Q: What chemical problem does this site pose?

A: The target, a hemerythrin-like domain-containing protein from Rhodospirillales, presents helices on which nonpolar side chains lie among glutamates and arginines. The binder, a nanobody, must cover greasy surface without stranding those charges. All structures and binding outcomes here are computed predictions, not measurements.

Q: Here are the sequences, each numbered sequentially rather than by an antibody scheme.

Target: MEFGDQFKASWKDSFIVGDSEIDAQHRAFFDEIMAVAQALDRGEGREAVIAFYRVFYGALRVHFRDEEAMLARVAFPDIEEHHAEHQALLASVAAVEGMLLTGEGVDQWRFVVKRLFVALVEHIAGTDMRYKAHLRDFRRKLSPCPERLRRIP

Starting binder: EVQLLESGGGLVQPGGSLRLSCAASGRTSSIRAMGWFRQAPGKGREFVATISLNIDITYYGDSVKGRFTISRDNSKNTAYLQMNSLRAEDTAVYYCAAARALFLFPEFESFYAYWGQGTQVTVSS

Predicted complex (target, then binder):
């Protein structure tokens, strides 16, 4: 059984939060995890994992910025708690580079990739679901009732 | 902020069982994970277990895996640690901890923002 097989079809439609740009960014992280896992299965080494990490960490920072901007636009009431979780996660992910530089062999790199995946799933399927209903309700306010528009006096 | 209150510690014989509870109060909407650390006399704190408060994700320290089970009841803002097959080396003060996120490396105590006062578990014949 290949290490990468555990990540195949890991995206679920239940992870959709309802903003197309944020959902696309979420989906792309799952693709990146599968890609690096498959690279490890092909025997690619430390350079591939560090390149993945640096791209992934940079994308995560941009994603959190974009997500918080979206939450501000929709006046999400718990945006400060959401920001605090993002900062806590970034600090945890920032520690990964040291582990990759000092780690020896594929088992350590697989361990790190698996930990990134689990944290990603918990964030998207757990924490991000807290704003899903708010975003849905905000979008309803922007979509006037078609019946009402047709009956304009 | 968040306050954590442990209970369920005590004296137990080797091979016995105990169940620890940790009740969270205050701004509990700010925490995403709860866990347990332990400290034996003269040693540093050792990671025991952690659980996501959002979905079913758990982590265990190597020394307790297969013997301890962490669980939660979100309606009570409470995490539980079921400790089975207890050994003398499990003797320690057990601390509940809570974090603002489920970290990649929940074994690092520096990532936990809130801590309980601790409860003593003593395994002795």
């Amino acid at each position: 059984m290949e290490f990468g097989d555990q990540f195949k079809a890991s995206w679920k439609d239940s992870f959709i939060v309802g903003d197309s740009e944020i959902d696309a960014q979420h989906r792309a992280f799952f693709d990146e995890i599968m890609a690096v896992a498959q690279a490890l299965d092909r025997g690619e080494g430390r350079e591939a994992v560090i390149a993945f990490y640096r791209v992934f960490y940079g994308a995560l920072r941009v994603h959190f910025r974009d997500e918080e901007a979206m939450l501000a636009r929709v006046a999400f009431p718990d945006i400060e708690e959401h920001h605090a979780e993002h900062q806590a996660l970034l600090a945890s992910v920032a520690a990964v580079e040291g582990m990759l530089l000092t780690g020896e062999g594929v088992d350590q790199w697989r361990f790190v990739v698996k930990r990134l995946f689990v944290a990603l799933v918990e964030h998207i399927a757990g924490t991000d679901m807290r704003y899903k209903a708010h975003l849905r309700d905000f979008r309803r306010k922007l979509s006037p009732c078609p019946e009402r528009l047709r009956r304009i006096p | 902020e968040v306050q954590l209150l442990e209970s369920g510690g005590g004296l137990v014989q080797p091979g016995g069982s105990l169940r620890l509870s940790c009740a969270a109060s205050g701004r509990t909407s700010s925490i995403r994970a709860m866990g347990w650390f332990r400290q034996a006399p003269g040693k540093g704190r050792e990671f025991v277990a952690t659980i996501s408060l959002n979905i079913d994700i758990t982590y265990y320290g190597d020394s307790v895996k297969g013997r301890f089970t962490i669980s939660r009841d979100n309606s009570k803002n409470t995490a539980y640690l079921q400790m089975n097959s207890l050994r003398a080396e499990d003797t320690a003060v057990y601390y509940c901890a809570a974090a603002r996120a489920l970290f990649l490396f929940p074994e690092f105590e520096s990532f936990y923002a809130y801590w309980g006062q601790g409860t003593q578990v003593t395994v002795s014949s």

The reference is the best design so far, initially this one. Binder S29 hydrogen-bonds to target E81, and binder F105 lies against target V96, M99, F111 and R115. With S29F and F105L, should we expect improvement?

A: No, expect a decline. F29 touches E81 without the hydrogen bond, and L105 keeps only V96 and M99. Either loss could be responsible.

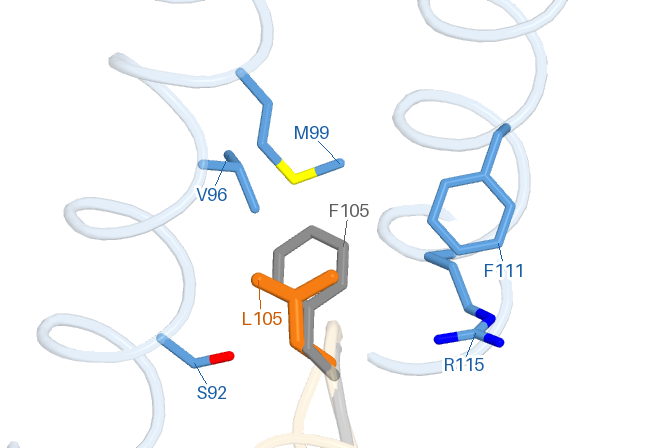
F105L near target V96, M99, F111 and R115, with the old side chain gray, the new one orange and target residues blue. Dashes in these pictures mark polar contacts in a single prediction; only those that persist from model to model count as bonds in the text.

Q: Binder N54 hydrogen-bonds to target E122 and touches G126, while F103 rests on target A88 and S92. How do N54Y and F103P change binding?

A: They boost predicted binding, and both carry forward. Y54 lies against G126 and hydrogen-bonds to target R130, while P103 only grazes S92. Tyrosine's reach may help, or proline may stiffen the CDR3 loop.

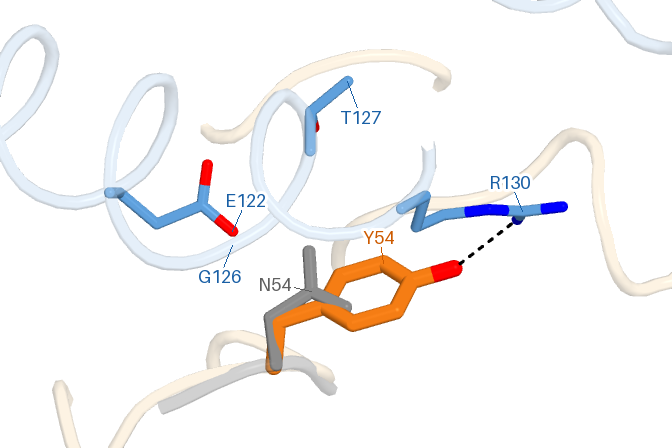
N54Y with target E122, G126, T127 and R130.

Q: Binder A101 sits against target E85, A88 and L89. What does A101T do, together with S29F, which removes the hydroxyl bonded to E81?

A: The modelled interaction loosens greatly. T101 loses E85, F29 touches E81 and R130, and several CDR2 contacts disappear. Threonine's branch may crowd the helix, but S29F could also contribute.

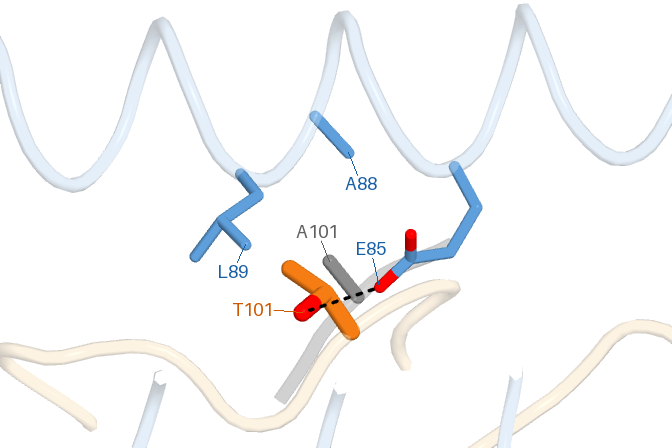
A101T beside target E85, A88 and L89.

Q: Binder L53 and S110 have no steady target contact. Do L53R and S110E compromise binding?

A: They don't; they are predicted to strengthen it, and both join the reference. R53 merely brushes target E122, E110 makes no lasting contact, and binder R32 gains a salt bridge to target E85. The benefit may be indirect, and the contacts don't identify which substitution supplies it.

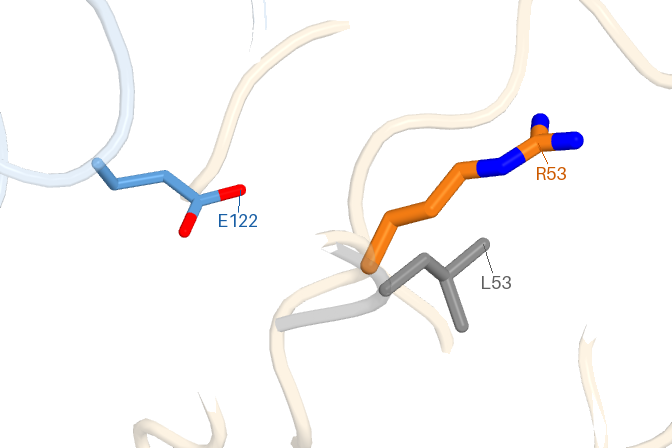
L53R near target E122.

Q: Binder L104 nestles among target V93, R115, L116 and A119, its backbone hydrogen-bonded to S92 and R115. Is the L104W variant a poorer binder?

A: Yes, far poorer by prediction, with no reliable placement on the target. Tryptophan is probably too large for this recess between helices.

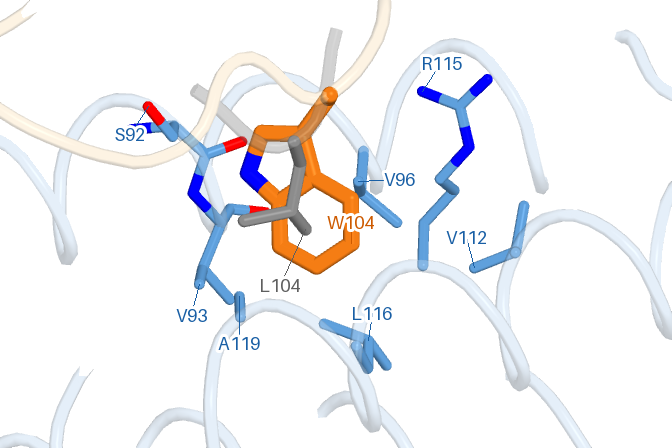
L104W with target S92, V93, R115, L116 and A119.

Q: Binder F105 now touches target A95, V96, M99 and F111. Does F105L alone bind more tightly or more loosely than the reference?

A: More tightly, by prediction, so it is kept. L105 gives up target F111 but holds the other three, while binder L102 gains target V118 and L104 gains V96. The smaller side chain may let the loop settle better. This points to S29F in the earlier decline, although the background differed.

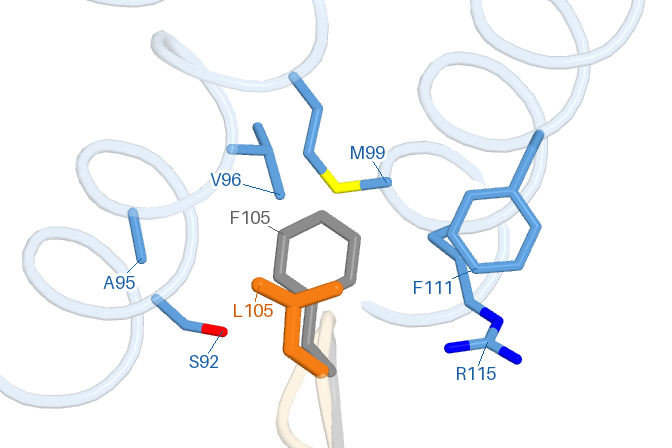
F105L among target A95, V96, M99 and F111.

Q: Binder A101 now contacts target A88 and L89. If we introduced A101V, should the binder improve?

A: No, expect a steep decline. V101 adds E85, but binder R53 and I55 lose their backbone hydrogen bonds to target E122. As with threonine, a branched side chain here probably shifts the binder and disturbs CDR2.

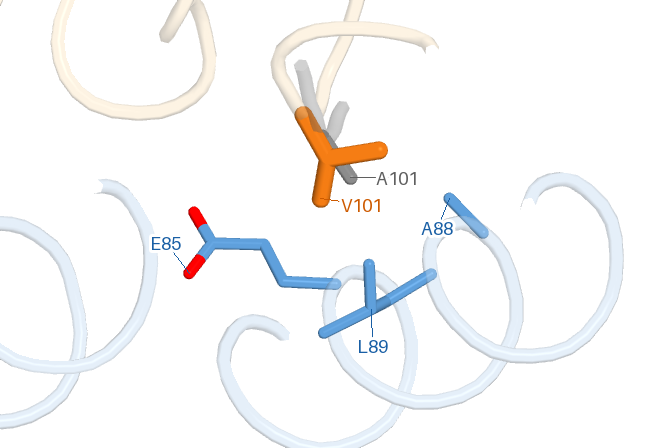
A101V against target E85, A88 and L89.

Q: Binder L102 meets target V118 and E122, and the binder's own F111 covers target S92 and A95. What is the effect of L102A with F111M?

A: Predicted binding erodes. A102 trades V118 for A119, M111 loses A95, and L104's backbone bond to target R115 goes. Reduced nonpolar coverage is a plausible cause, at either position.

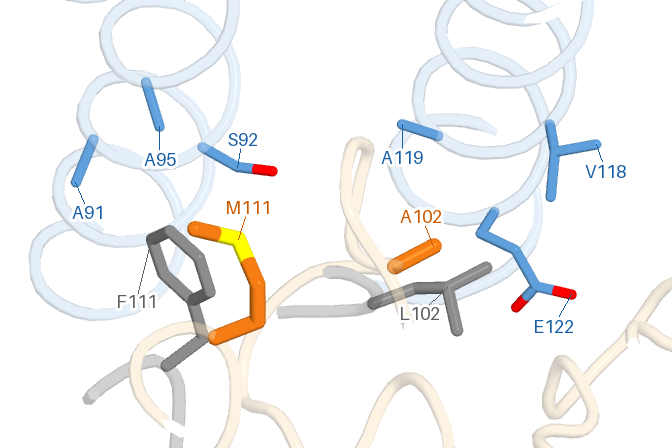
L102A and F111M with target S92, A95, V118, A119 and E122.

Q: Binder L104 contacts target V93, V96, R115, L116 and A119, and A101 contacts A88 and L89. What does pairing L104V with A101V do to the interaction?

A: It loosens sharply in the model. V104 keeps both backbone bonds but loses A119, V101 again adds E85, and binder S29 loses its bond to E81. A101V, damaging alone, could account for this.

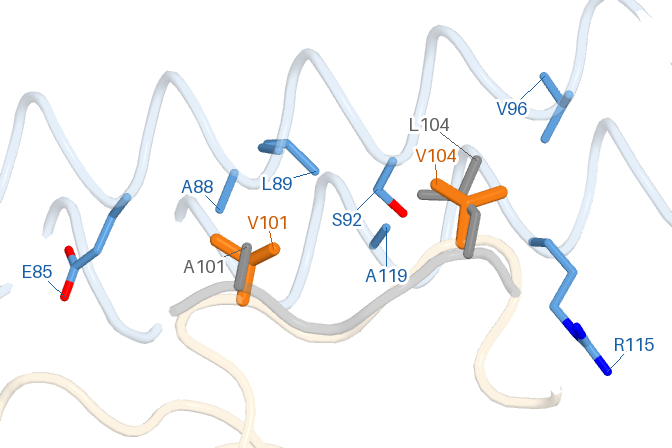
L104V and A101V with target E85, A88, L89, S92, R115 and A119.

Q: Binder Y54 now lies against target E122 and G126, with a backbone hydrogen bond to E122. Does Y54H compromise binding?

A: No, predicted binding is intact, and the reference stays. H54 keeps that bond and touches target A125 and G126. Either ring seems adequate, perhaps because the bond does not depend on the side chain.

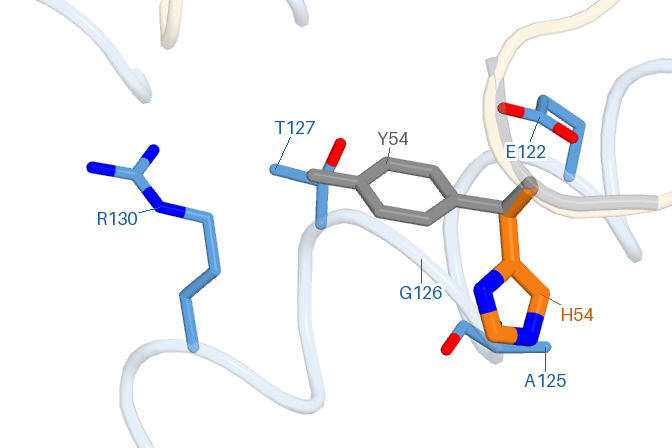
Y54H near target E122, A125 and G126.

Q: With L105 next door, binder L104 touches target V96 as well as V93, R115, L116 and A119. Is L104W a poorer binder in this setting?

A: Yes, much poorer in the prediction, again without a trustworthy bound arrangement. The smaller neighbour apparently makes no room for tryptophan.

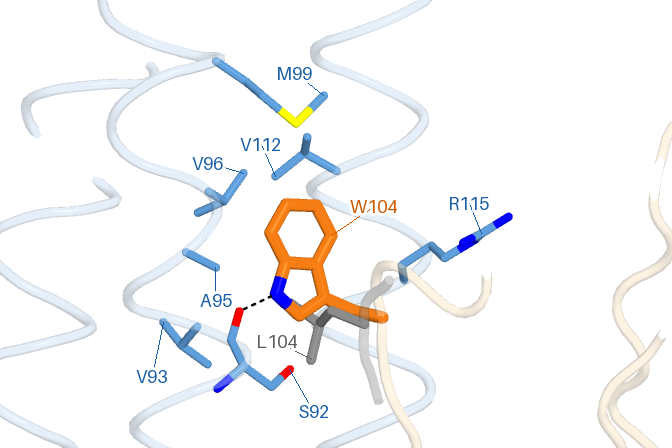
L104W with target S92, V93, V96 and R115.

Q: Binder P103 only skims target S92. Does P103Y bind more tightly or more loosely?

A: Far more loosely, by prediction, and no convincing complex emerges. Bulk alone is a weak explanation, since the starting design accommodates phenylalanine here. The present loop may rely on proline's backbone constraint, or tyrosine's hydroxyl may fit badly.

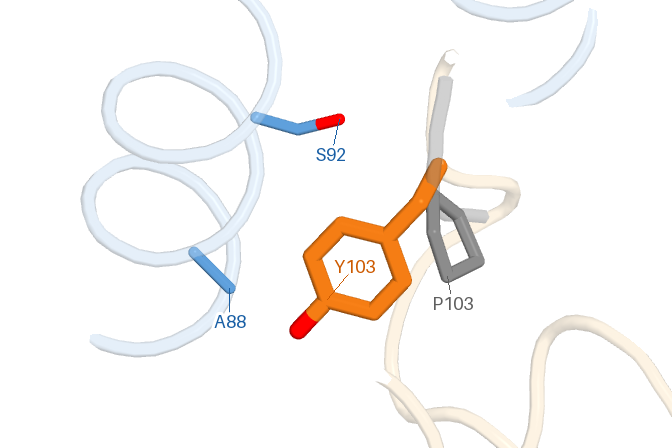
P103Y beside target A88 and S92.

Q: Binder S29 hydrogen-bonds to target E81, and R53's backbone bonds to E122. With S29Y and R53T, should we expect improvement?

A: No, expect no meaningful change, so neither is kept. Y29 still hydrogen-bonds to E81 and also touches target D78 and R130, while T53 preserves the backbone bond. Keeping a hydroxyl may be why tyrosine is tolerated where the phenylalanine variants decline.

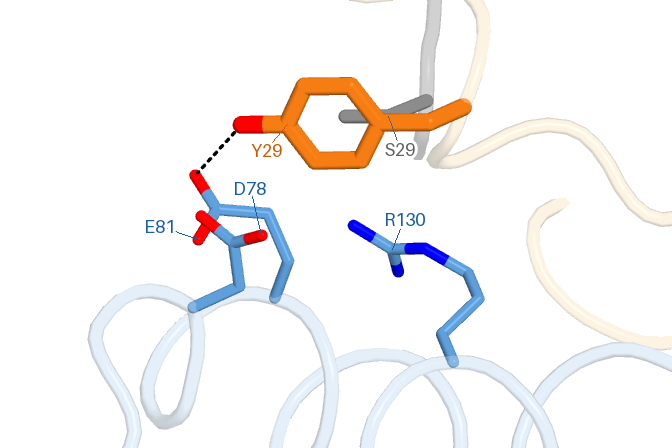
S29Y with target D78, E81 and R130.

Q: Binder R32 forms a salt bridge with target E85 and a hydrogen bond to T127, close to the like-charged R130. L104 occupies its recess, reaching target A119. How do R32S and L104V change binding?

A: They leave predicted binding about as it is, and the reference stands. S32 hydrogen-bonds to E85, with relief from repulsion perhaps offsetting the lost salt bridge. V104 loses A119 but keeps its backbone bonds, and binder E107 gains a salt bridge to target R115. This tolerance further implicates A101V in the earlier pair.

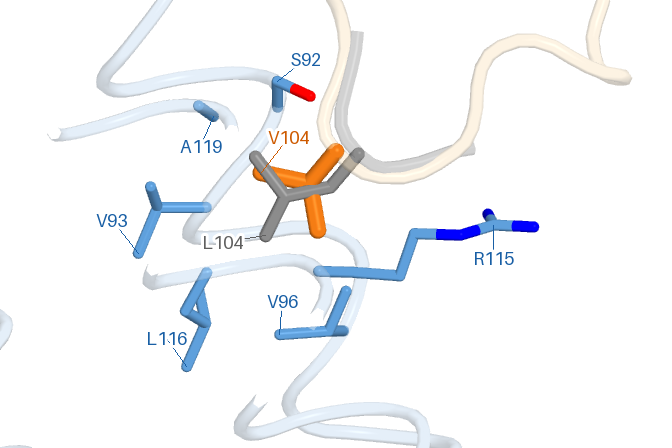
L104V among target S92, V93, V96, R115, L116 and A119.

Q: Binder R100 lightly touches target A84, E85 and A88, and binder F111 rests on S92 and A95. What do R100D and F111L do to the interaction?

A: They loosen it greatly in the prediction. D100 touches only A84, L111 trades A95 for A91, and binder L102 loses target V118. Aspartate near E85 may be repelled, and leucine may cover the helix less well than a ring. The two effects cannot be separated.

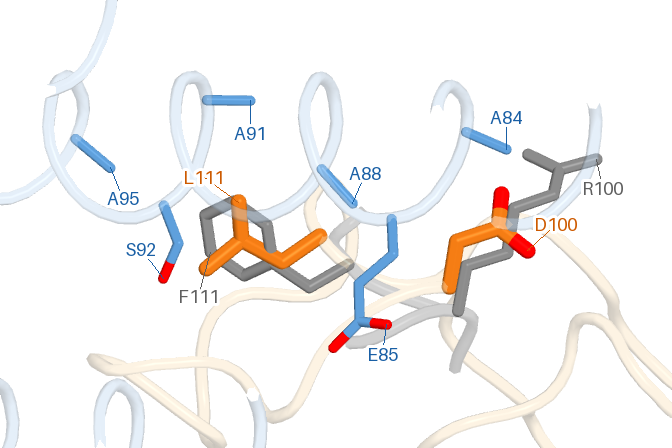
R100D and F111L with target A84, E85, A88, A91, S92 and A95.

Q: Which design is best overall?

A: The one carrying L53R, N54Y, F103P, F105L and S110E. It is predicted to bind far better than the start, with a confidently modelled interface.

Final binder: EVQLLESGGGLVQPGGSLRLSCAASGRTSSIRAMGWFRQAPGKGREFVATISRYIDITYYGDSVKGRFTISRDNSKNTAYLQMNSLRAEDTAVYYCAAARALPLLPEFEEFYAYWGQGTQVTVSS

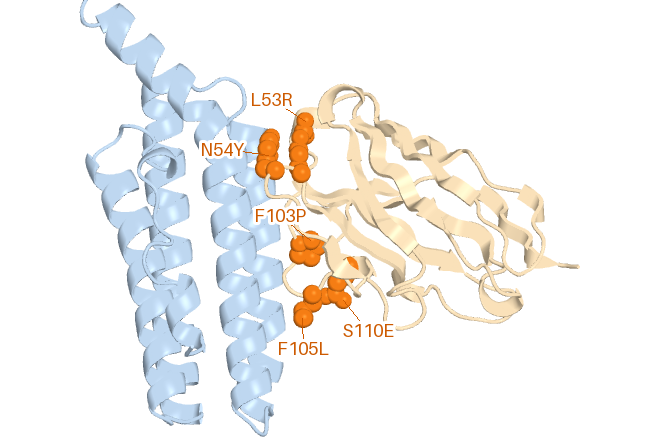
The final complex, with the target pale blue, the binder pale orange and side chains that differ from the start as orange spheres.

Q: What does this target want from a binder?

A: The predictions favor a compact, nonpolar CDR3. Binder position 104 takes leucine, or perhaps valine, between the helices, with its backbone bonded to target S92 and R115. Leucine suits 105, over target A95, V96 and M99, while alanine suits 101 and proline 103. Binder L102, F111 and R100 look worth keeping, though they change only in pairs.

Around that core, the predictions favor CDR2 backbone bonds to target E122, tyrosine or histidine at binder 54, and a hydrogen-bonding side chain at 29 facing target E81. They disfavor tryptophan at 104, branching at 101 and tyrosine at 103, and less certainly phenylalanine at 29 and an acid at 100.